Reshaping a minibinder against a heavy-metal-associated domain protein

The starting design is a 76-residue minibinder, two helices joined by a loop, lying along a heavy-metal-associated domain-containing protein from Bacteroidota.

Target sequence: MRCLFFILLASSCSLGYCQKNKFDTLFIQTSALCQDCKQRIESSLNNQRGVKYAELDLDTKVAICVYRPAKNTASCLRLAVAKVGYDADDVKAYPEAVLLLPKCCQPGGH

Starting binder sequence: SLMLKMLIKQKIKQIKMKIENIKSNERTIREEKKYPPSSKKMRRVVQDNKRDMEKNIKKQKIQIIIIIIQIILLLA

Here is the predicted structure of the unmutated complex.
């Protein structure tokens, strides 16, 4: 009886180790407007630590980012987009970065 | 006993964490359907990651069942 409980406890400890995904996929709604915006966002994301590949679809304005969650977080990736002058989901673009964008890439009215 | 109550509480916490992980992975898979990748390269990358996520979901579900059985055995 006690040996069975110890075996159950040991199995539970092993099962307590989460099998984490090697990669996560993050979808970021952006304020991208043009091909230059796409290139800037993709370059920013692809230069982030742990990012395997990132691509933005101009039709949806959604950036798809596949990354290692052991090396980065969704919050840091959204922040990387905001730092280059684009909204990233609920994270607003840095105003200073927006001013450095070409006018064709600056957010207009919606 | 108190020790038994604490052990059961810990196993319930483990189940809750695994359920949260499963929900997160399933949400990602649903978003992949809503925003399909447009390039061949991104489709391959996303599909490879999707297979890993589905494998992990299945493993987590089995582990939850095992933990539930362990709780039942502890209460017997």
């Amino acid at each position: 009886m006690r040996c069975l409980f110890f075996i159950l406890l040991a199995s539970s400890c092993s099962l307590g180790y989460c099998q984490k995904n090697k990669f996560d996929t993050l979808f970021i709604q952006t304020s991208a407007l043009c091909q230059d915006c796409k290139q800037r966002i993709e370059s920013s994301l692809n230069n982030q630590r742990g990012v395997k590949y990132a691509e933005l679809d101009l039709d949806t304005k959604v950036a798809i980012c596949v990354y290692r969650p052991a090396k980065n977080t969704a919050s840091c990736l959204r922040l990387a987009v905001a730092k280059v002058g684009y909204d990233a989901d609920d994270v607003k673009a840095y105003p200073e970065a927006v001013l450095l964008l070409p006018k064709c890439c600056q957010p207009g009215g919606h | 006993s108190l020790m038994l109550k604490m052990l059961i509480k810990q196993k319930i916490k483990q189940i809750k964490m695994k359920i949260e992980n499963i929900k997160s992975n399933e949400r990602t898979i649903r978003e992949e359907k809503k925003y399909p990748p447009s390039s061949k390269k991104m489709r391959r990358v996303v599909q490879d990651n999707k297979r890993d996520m589905e494998k992990n979901i299945k493993k987590q579900k089995i582990q939850i069942i095992i933990i539930i059985i362990q709780i039942i055995l502890l209460l017997a």

The binder's loop and nearby helical turns cover the target's strands around Phe27, Tyr53 and Glu55. Farther along, its helices follow a target loop around Asn21 and reach toward the target's N-terminus. All structures here are predicted, and every binding outcome is computed from them rather than measured. Each mutant is built on and compared with the working design, the best so far.

1. What happens with tryptophan in place of both Thr28 and Asn49? Both touch target Thr25, and Asn49 hydrogen-bonds to it and to the target's Phe23 backbone. The pair is predicted to be very damaging. The binder can no longer be placed reliably, perhaps because there is too little room for such large rings.

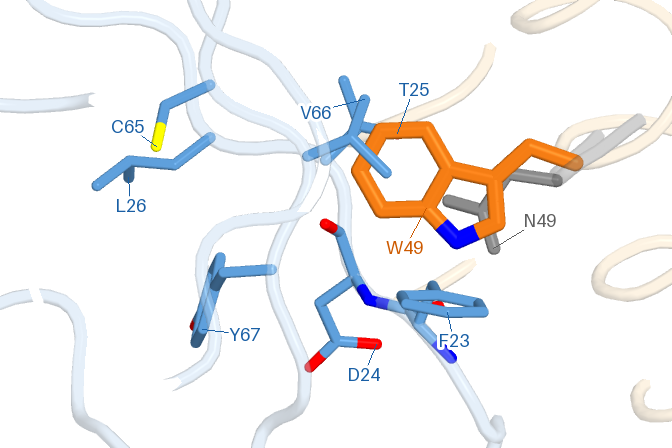
Tryptophan in place of Asn49, laid onto the earlier pose near target Phe23, Thr25 and Val66, with the old side chain gray, the new one orange and the target's residues blue. Dashes in these pictures mark polar contacts in a single prediction; the text follows the consensus of the predictions, so the two can differ.

2. How about tyrosine in place of Ser38 and glycine in place of Val45? Ser38 grazes target Glu55 and Asp57, while Val45 rests on target Lys52, Tyr53 and Val66. This mutant is expected to be a much weaker binder. No dependable arrangement emerges. Glycine removes a nonpolar contact and tends to loosen helices, though the tyrosine may share the blame.

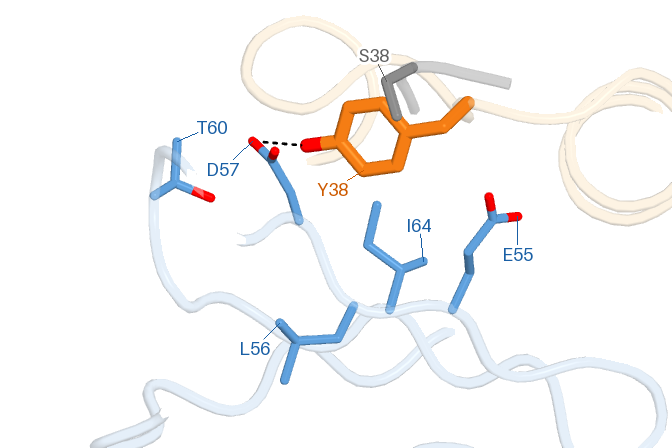
Tyrosine in place of Ser38, near target Glu55, Asp57 and Thr60.

3. What do methionine in place of Glu31 and isoleucine in place of Val45 do? Glu31 lies against target Phe27, and Val45 against target Lys52, Tyr53 and Val66. The combination is predicted to be advantageous and becomes the working design. Both residues keep their partners, and the binder's Ser38 backbone gains a hydrogen bond to target Glu55, while its Thr28 and Asn49 lose contacts. Methionine probably suits an aromatic ring better than a charged group does, and isoleucine may fill its patch more fully.

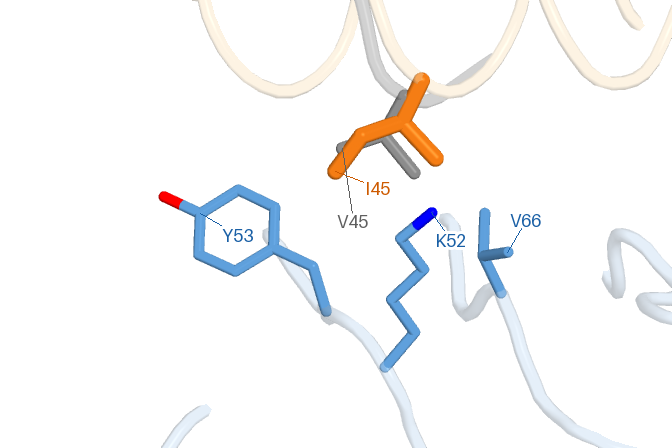
Isoleucine in place of Val45, with target Lys52, Tyr53 and Val66.

4. What about isoleucine in place of Met31 and lysine in place of Leu74? Met31 meets target Phe27, and Leu74 meets target Phe5 and Leu9. These replacements are expected to hurt. Isoleucine still reaches Phe27, but lysine finds no lasting partner. The cost could come from the lost nonpolar contact or from a stiffer, branched side chain at position 31.

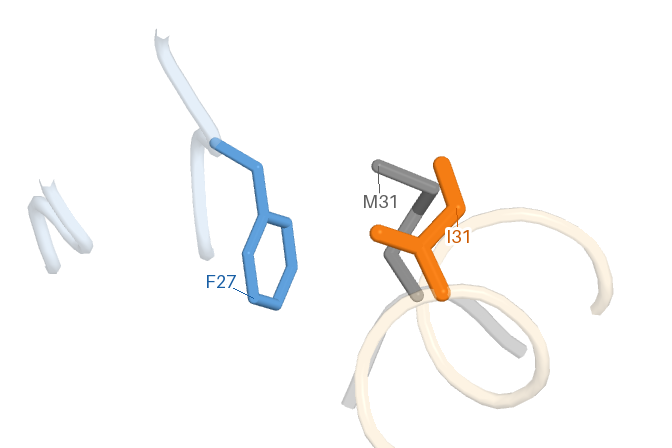
Isoleucine in place of Met31, beside target Phe27.

5. How does the binder fare with methionine in place of Gln14 and alanine in place of Thr28? Gln14 sits against target Gly16, and Thr28 skims target Thr25 and Phe27. It is expected to be a weaker binder. Both new residues make only glancing contact, methionine with target Leu15. Despite gains elsewhere, hydrogen bonds from binder Ser38 to target Glu55 and binder Asn56 to target Asn21 disappear, which may explain the decline.

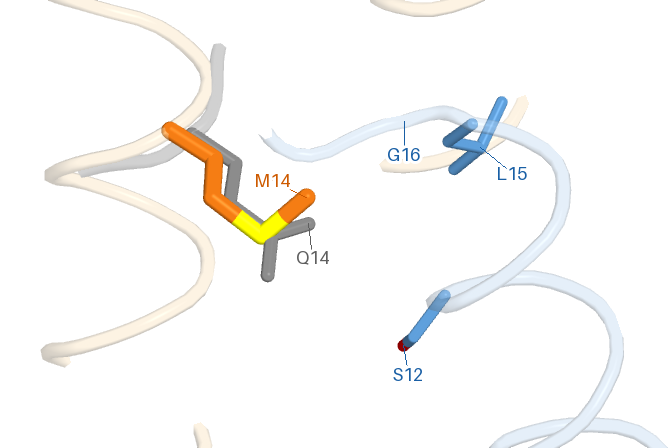
Methionine in place of Gln14, near target Ser12, Leu15 and Gly16.

6. What follows from glutamate in place of Pro37 and aspartate in place of Gln63? Pro37 brushes target Glu55 and Ile64, and Gln63 leans on target Leu15. The change is predicted to be damaging. Glutamate makes no steady contact, while aspartate stays on Leu15. The contacts explain little, though an acid near Glu55 or against a leucine may be unwelcome.

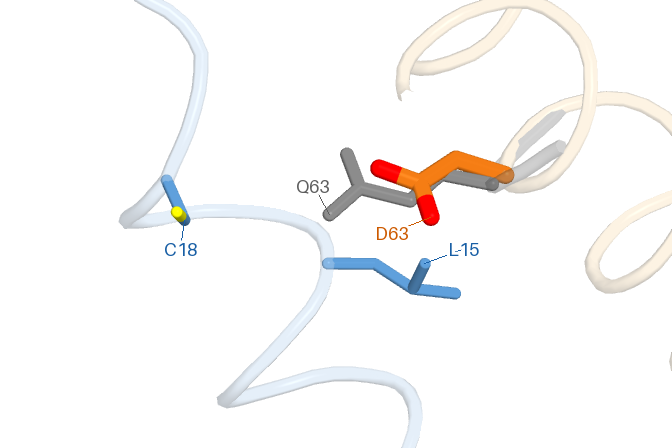
Aspartate in place of Gln63, with target Leu15 and Cys18.

7. What is the effect of isoleucine in place of Met42 and methionine in place of Leu73? Met42 spans target Tyr53, Ala54, Glu55 and Ile64, while Leu73 touches target Leu8. This is expected to hurt badly. The binder's position becomes uncertain. A shorter, branched side chain plausibly cannot match methionine's reach across the strands, but neither replacement is tested alone.

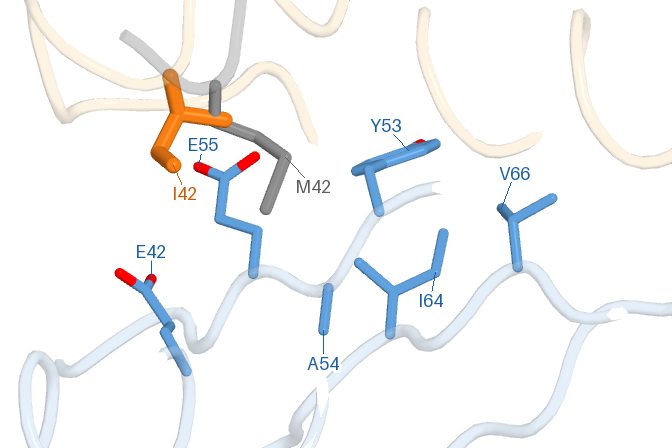
Isoleucine in place of Met42, near target Tyr53, Ala54, Glu55 and Ile64.

8. How about tyrosine in place of Asn49 and leucine in place of Asn56? Asn49 now only grazes target Phe23, Thr25 and Val66, and Asn56 hydrogen-bonds to target Asn21. The mutant is expected to be a far weaker binder. Tyrosine lies against target Phe23, Lys52 and Val66, and leucine along target Gln19 to Asn21. The added packing apparently cannot make up for hydrogen bonds lost at binder position 56 and the Ser38 backbone.

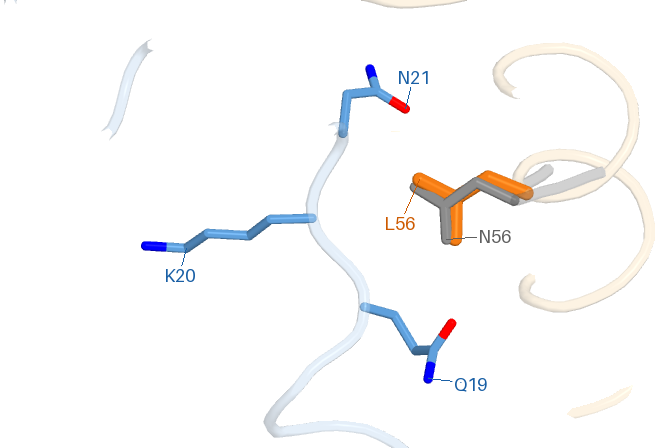
Leucine in place of Asn56, with target Gln19, Lys20 and Asn21.

9. What do leucine in place of Tyr35 and histidine in place of Pro37 do? Tyr35 covers target Phe27, Thr60 and Val62, and Pro37 lightly meets target Glu55 and Ile64. Together they are predicted to be strongly damaging. Leucine contacts target Phe27 and Ile64, and histidine reaches target Asp57 and hydrogen-bonds to Asp59. Binder Ser38 loses its bonds to Glu55, suggesting that the loop has shifted unfavorably.

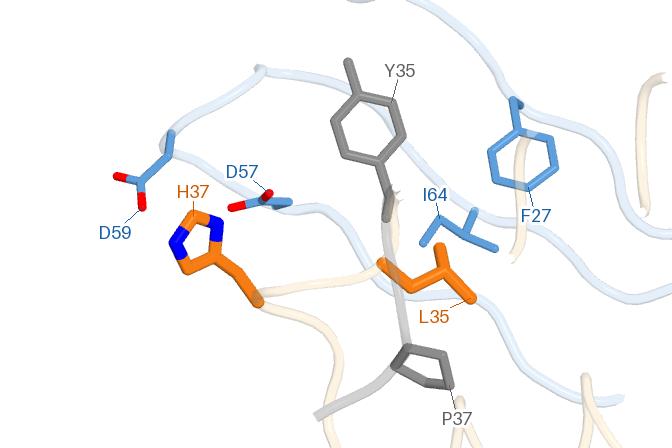
Leucine in place of Tyr35 and histidine in place of Pro37, with the old binder laid onto the new pose near target Phe27, Asp57, Asp59 and Ile64.

10. What comes of glutamine in place of Asn21, glutamate in place of Asp52 and asparagine in place of Gln60? The binder's Asn21 skims target Gln19, Asp52 has no regular partner, and Gln60 hydrogen-bonds to the Gln19 backbone. The trio is expected to help and joins the working design. Glutamine brushes target Gln19 to Asn21, glutamate remains unpartnered, and asparagine keeps the backbone bond while also resting against Gln19. That closer fit may contribute, though the contact changes are small.

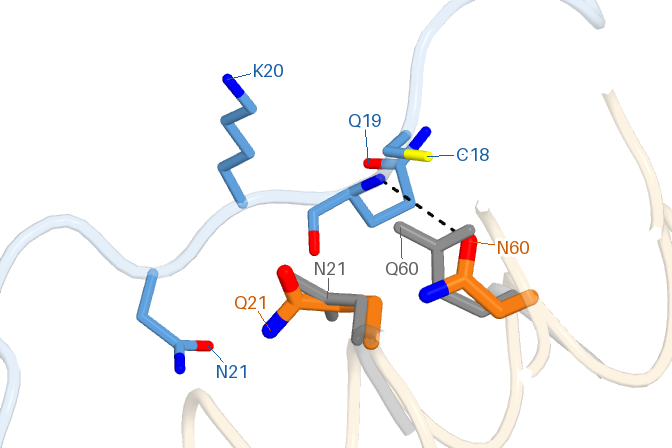
Asparagine in place of Gln60 and glutamine in place of binder Asn21, beside target Cys18 through Asn21.

11. What about asparagine in place of Gln21, glutamate in place of Met31 and phenylalanine in place of Ile45? On the target, Gln21 skims the loop, Met31 touches Phe27, and Ile45 touches Lys52, Tyr53 and Val66. The set is predicted to be damaging. Asparagine meets target Cys18, and the other two keep their partners. Chemistry may be what matters, with charge back against Phe27 and a possibly oversized ring at binder position 45.

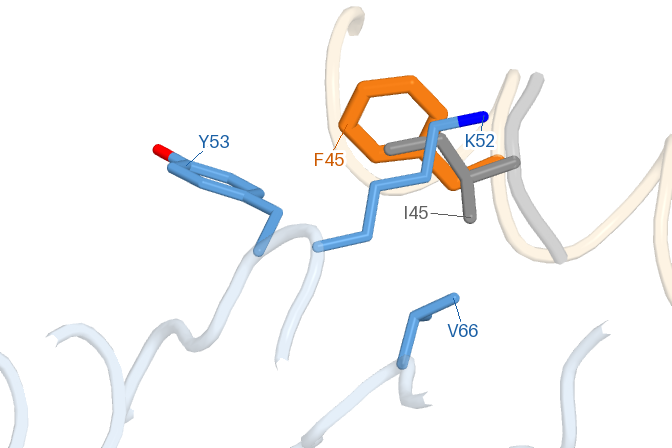
Phenylalanine in place of Ile45, with target Lys52, Tyr53 and Val66.

12. What happens with tyrosine in place of Ser39, methionine in place of Lys41 and aspartate in place of Gln70? Ser39 hydrogen-bonds to target Glu55 through backbone and side chain, Lys41 lies on target Tyr53, and Gln70 on target Leu8. A much weaker binder is expected. The model settles on no trustworthy placement. Losing the small serine at Glu55 is one plausible cause.

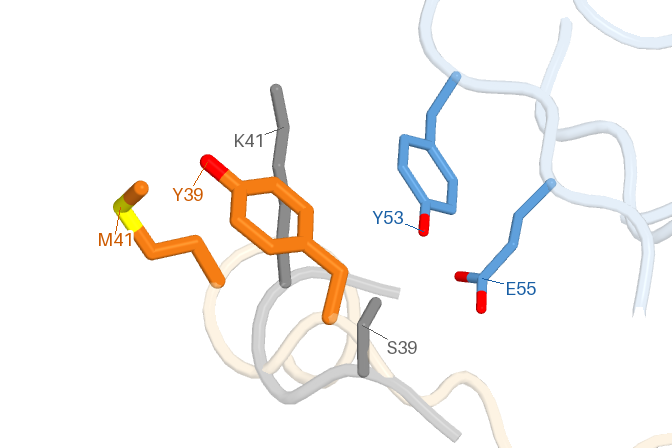
Tyrosine in place of Ser39 and methionine in place of Lys41, near target Tyr53 and Glu55.

13. How do leucine in place of Asn25 and glutamate in place of Met31 fare? Asn25 hydrogen-bonds to target Asn21, and Met31 rests on target Phe27. They are expected to hurt greatly. Leucine cannot form that bond and scarcely reaches Asn21, while glutamate stays on Phe27. The drop exceeds that of mutant 11, which also has Glu31, hinting that the hydrogen bond matters.

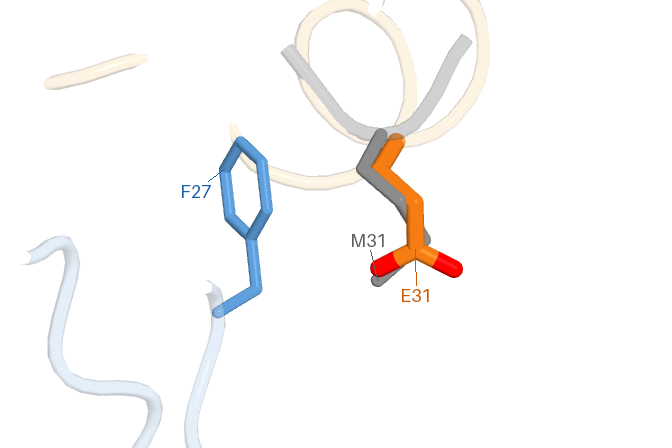
Glutamate in place of Met31, beside target Phe27.

14. What results from arginine in place of Lys18, serine in place of Tyr35 and leucine in place of Gln70? Lys18 bonds to the target backbone at Leu15 and Tyr17, Tyr35 covers target Phe27, Thr60 and Val62, and Gln70 meets target Leu8. The result is predicted to be damaging. On the target, arginine bonds to Gly16, Tyr17 and Gln19, leucine finds Leu9 and Cys13, and serine loses Thr60. Giving up the tyrosine ring may outweigh the new contacts.

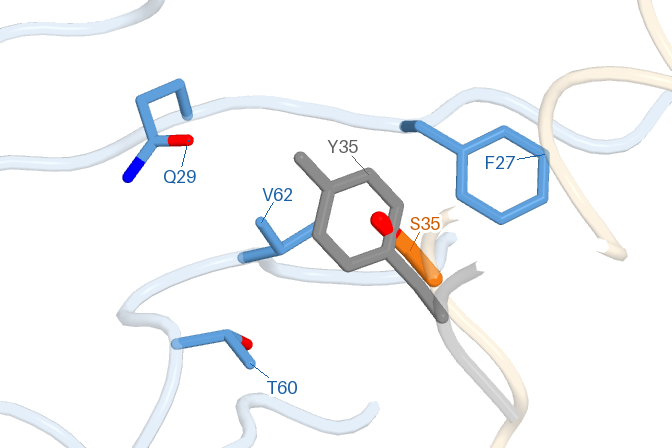
Serine in place of Tyr35, with target Phe27, Gln29, Thr60 and Val62.

15. What about aspartate in place of Asn25 and tryptophan in place of Asn49? Asn25 bonds to target Asn21, and Asn49 lightly contacts target Phe23, Thr25 and Val66. The pair is predicted to be severely damaging. As in mutant 1, no reliable complex emerges. Crowding at position 49 is a recurring suspect, although the new charge could also contribute.

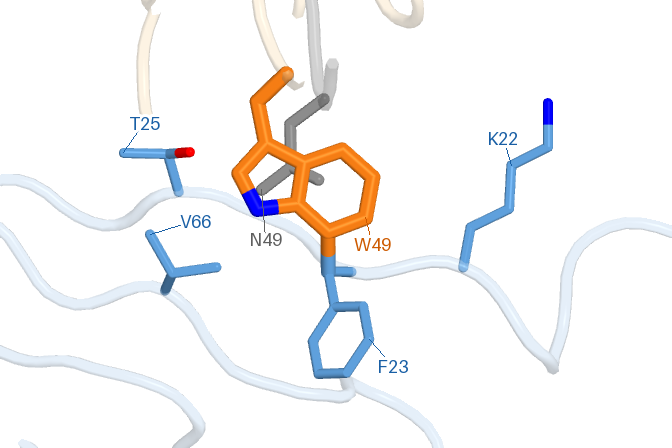
Tryptophan in place of Asn49, near target Lys22, Phe23, Thr25 and Val66.

16. What do valine in place of Lys18 and lysine in place of Ser24 do? Lys18 hydrogen-bonds to the target backbone at Leu15 and Tyr17, while Ser24 has no consistent partner. This mutant is expected to be a stronger binder and becomes the working design. Valine nestles against target Tyr17 and Cys18, and lysine forms a salt bridge with target Asp24. Binder Gln14 and Gln63 also gather on Tyr17. Both the charge pairing and the rearranged packing probably contribute.

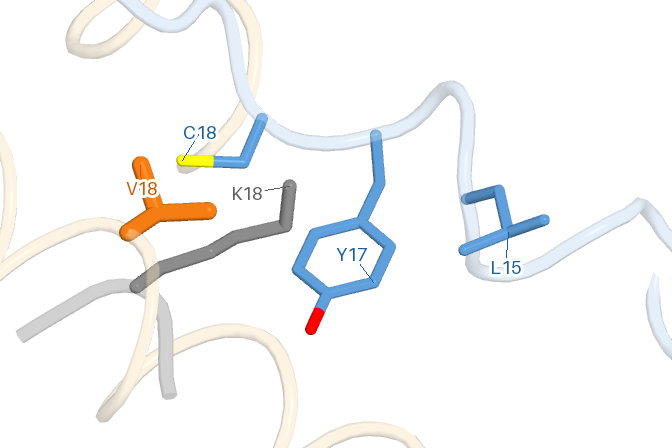
Valine in place of Lys18, with target Leu15, Tyr17 and Cys18.

17. How about arginine in place of Glu52, serine in place of Asn56 and valine in place of Leu75? Glu52 now touches target Asn21 and bonds to the Lys22 backbone. Asn56 touches target Gln19 and bonds to Asn21 and the Lys20 backbone, while Leu75 has no steady partner. The replacements are expected to hurt. Arginine only grazes target Phe23, serine hardly reaches Asn21, and valine stays free. The lost hydrogen bonds to the target loop are the likely reason.

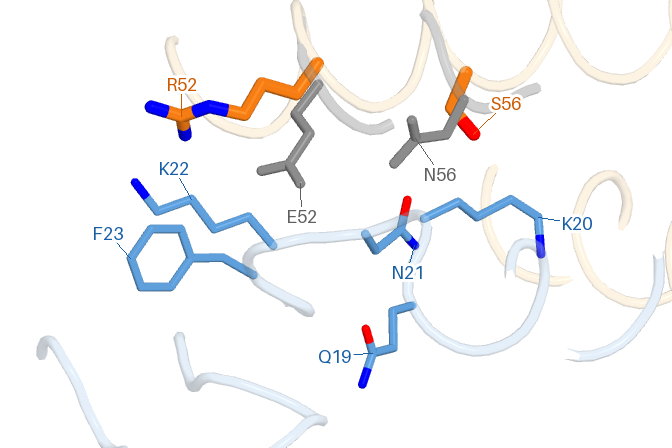
Serine in place of Asn56 and arginine in place of Glu52, along target Gln19 through Phe23.

The best design overall is mutant 16, which also carries the replacements from mutants 3 and 10. It is expected to be a far stronger binder than the start, and its interface is predicted with confidence.

Final binder sequence: SLMLKMLIKQKIKQIKMVIEQIKKNERTIRMEKKYPPSSKKMRRIVQDNKREMEKNIKKNKIQIIIIIIQIILLLA

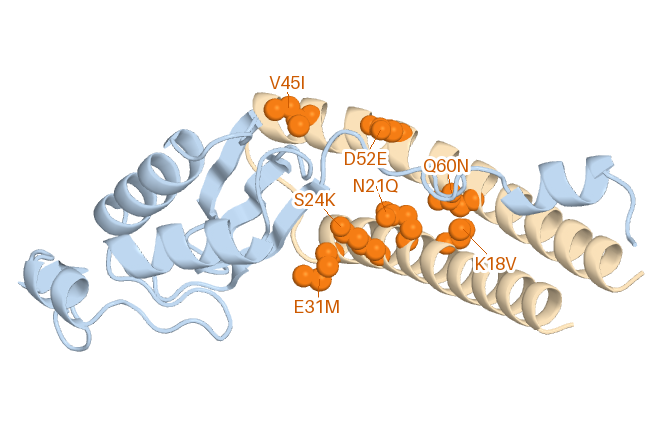
The whole final complex, with the target pale blue, the binder pale orange and side chains that differ from the start as orange spheres.

What does this target want? Every mutant combines replacements, so lessons about single positions are inferences. Over the target's strands, the predictions favor well-fitted nonpolar and aromatic side chains: binder Met31 and Tyr35 on target Phe27, and binder Met42 and Ile45 around target Tyr53 and Val66. Between these, the binder's small Ser38 and Ser39 hydrogen-bond to target Glu55.

Along the target's loop, the predictions favor hydrogen-bonding side chains at binder Asn25, Glu52, Asn56 and Asn60. They also favor a compact nonpolar Val18 against target Tyr17, together with a positive Lys24 opposite target Asp24. They disfavor designs with large aromatics at binder position 49, glycine or phenylalanine at 45, glutamate at 31, isoleucine at 31 or 42, or a smaller residue at 35, as well as those that give up hydrogen bonds to target Asn21 or Glu55.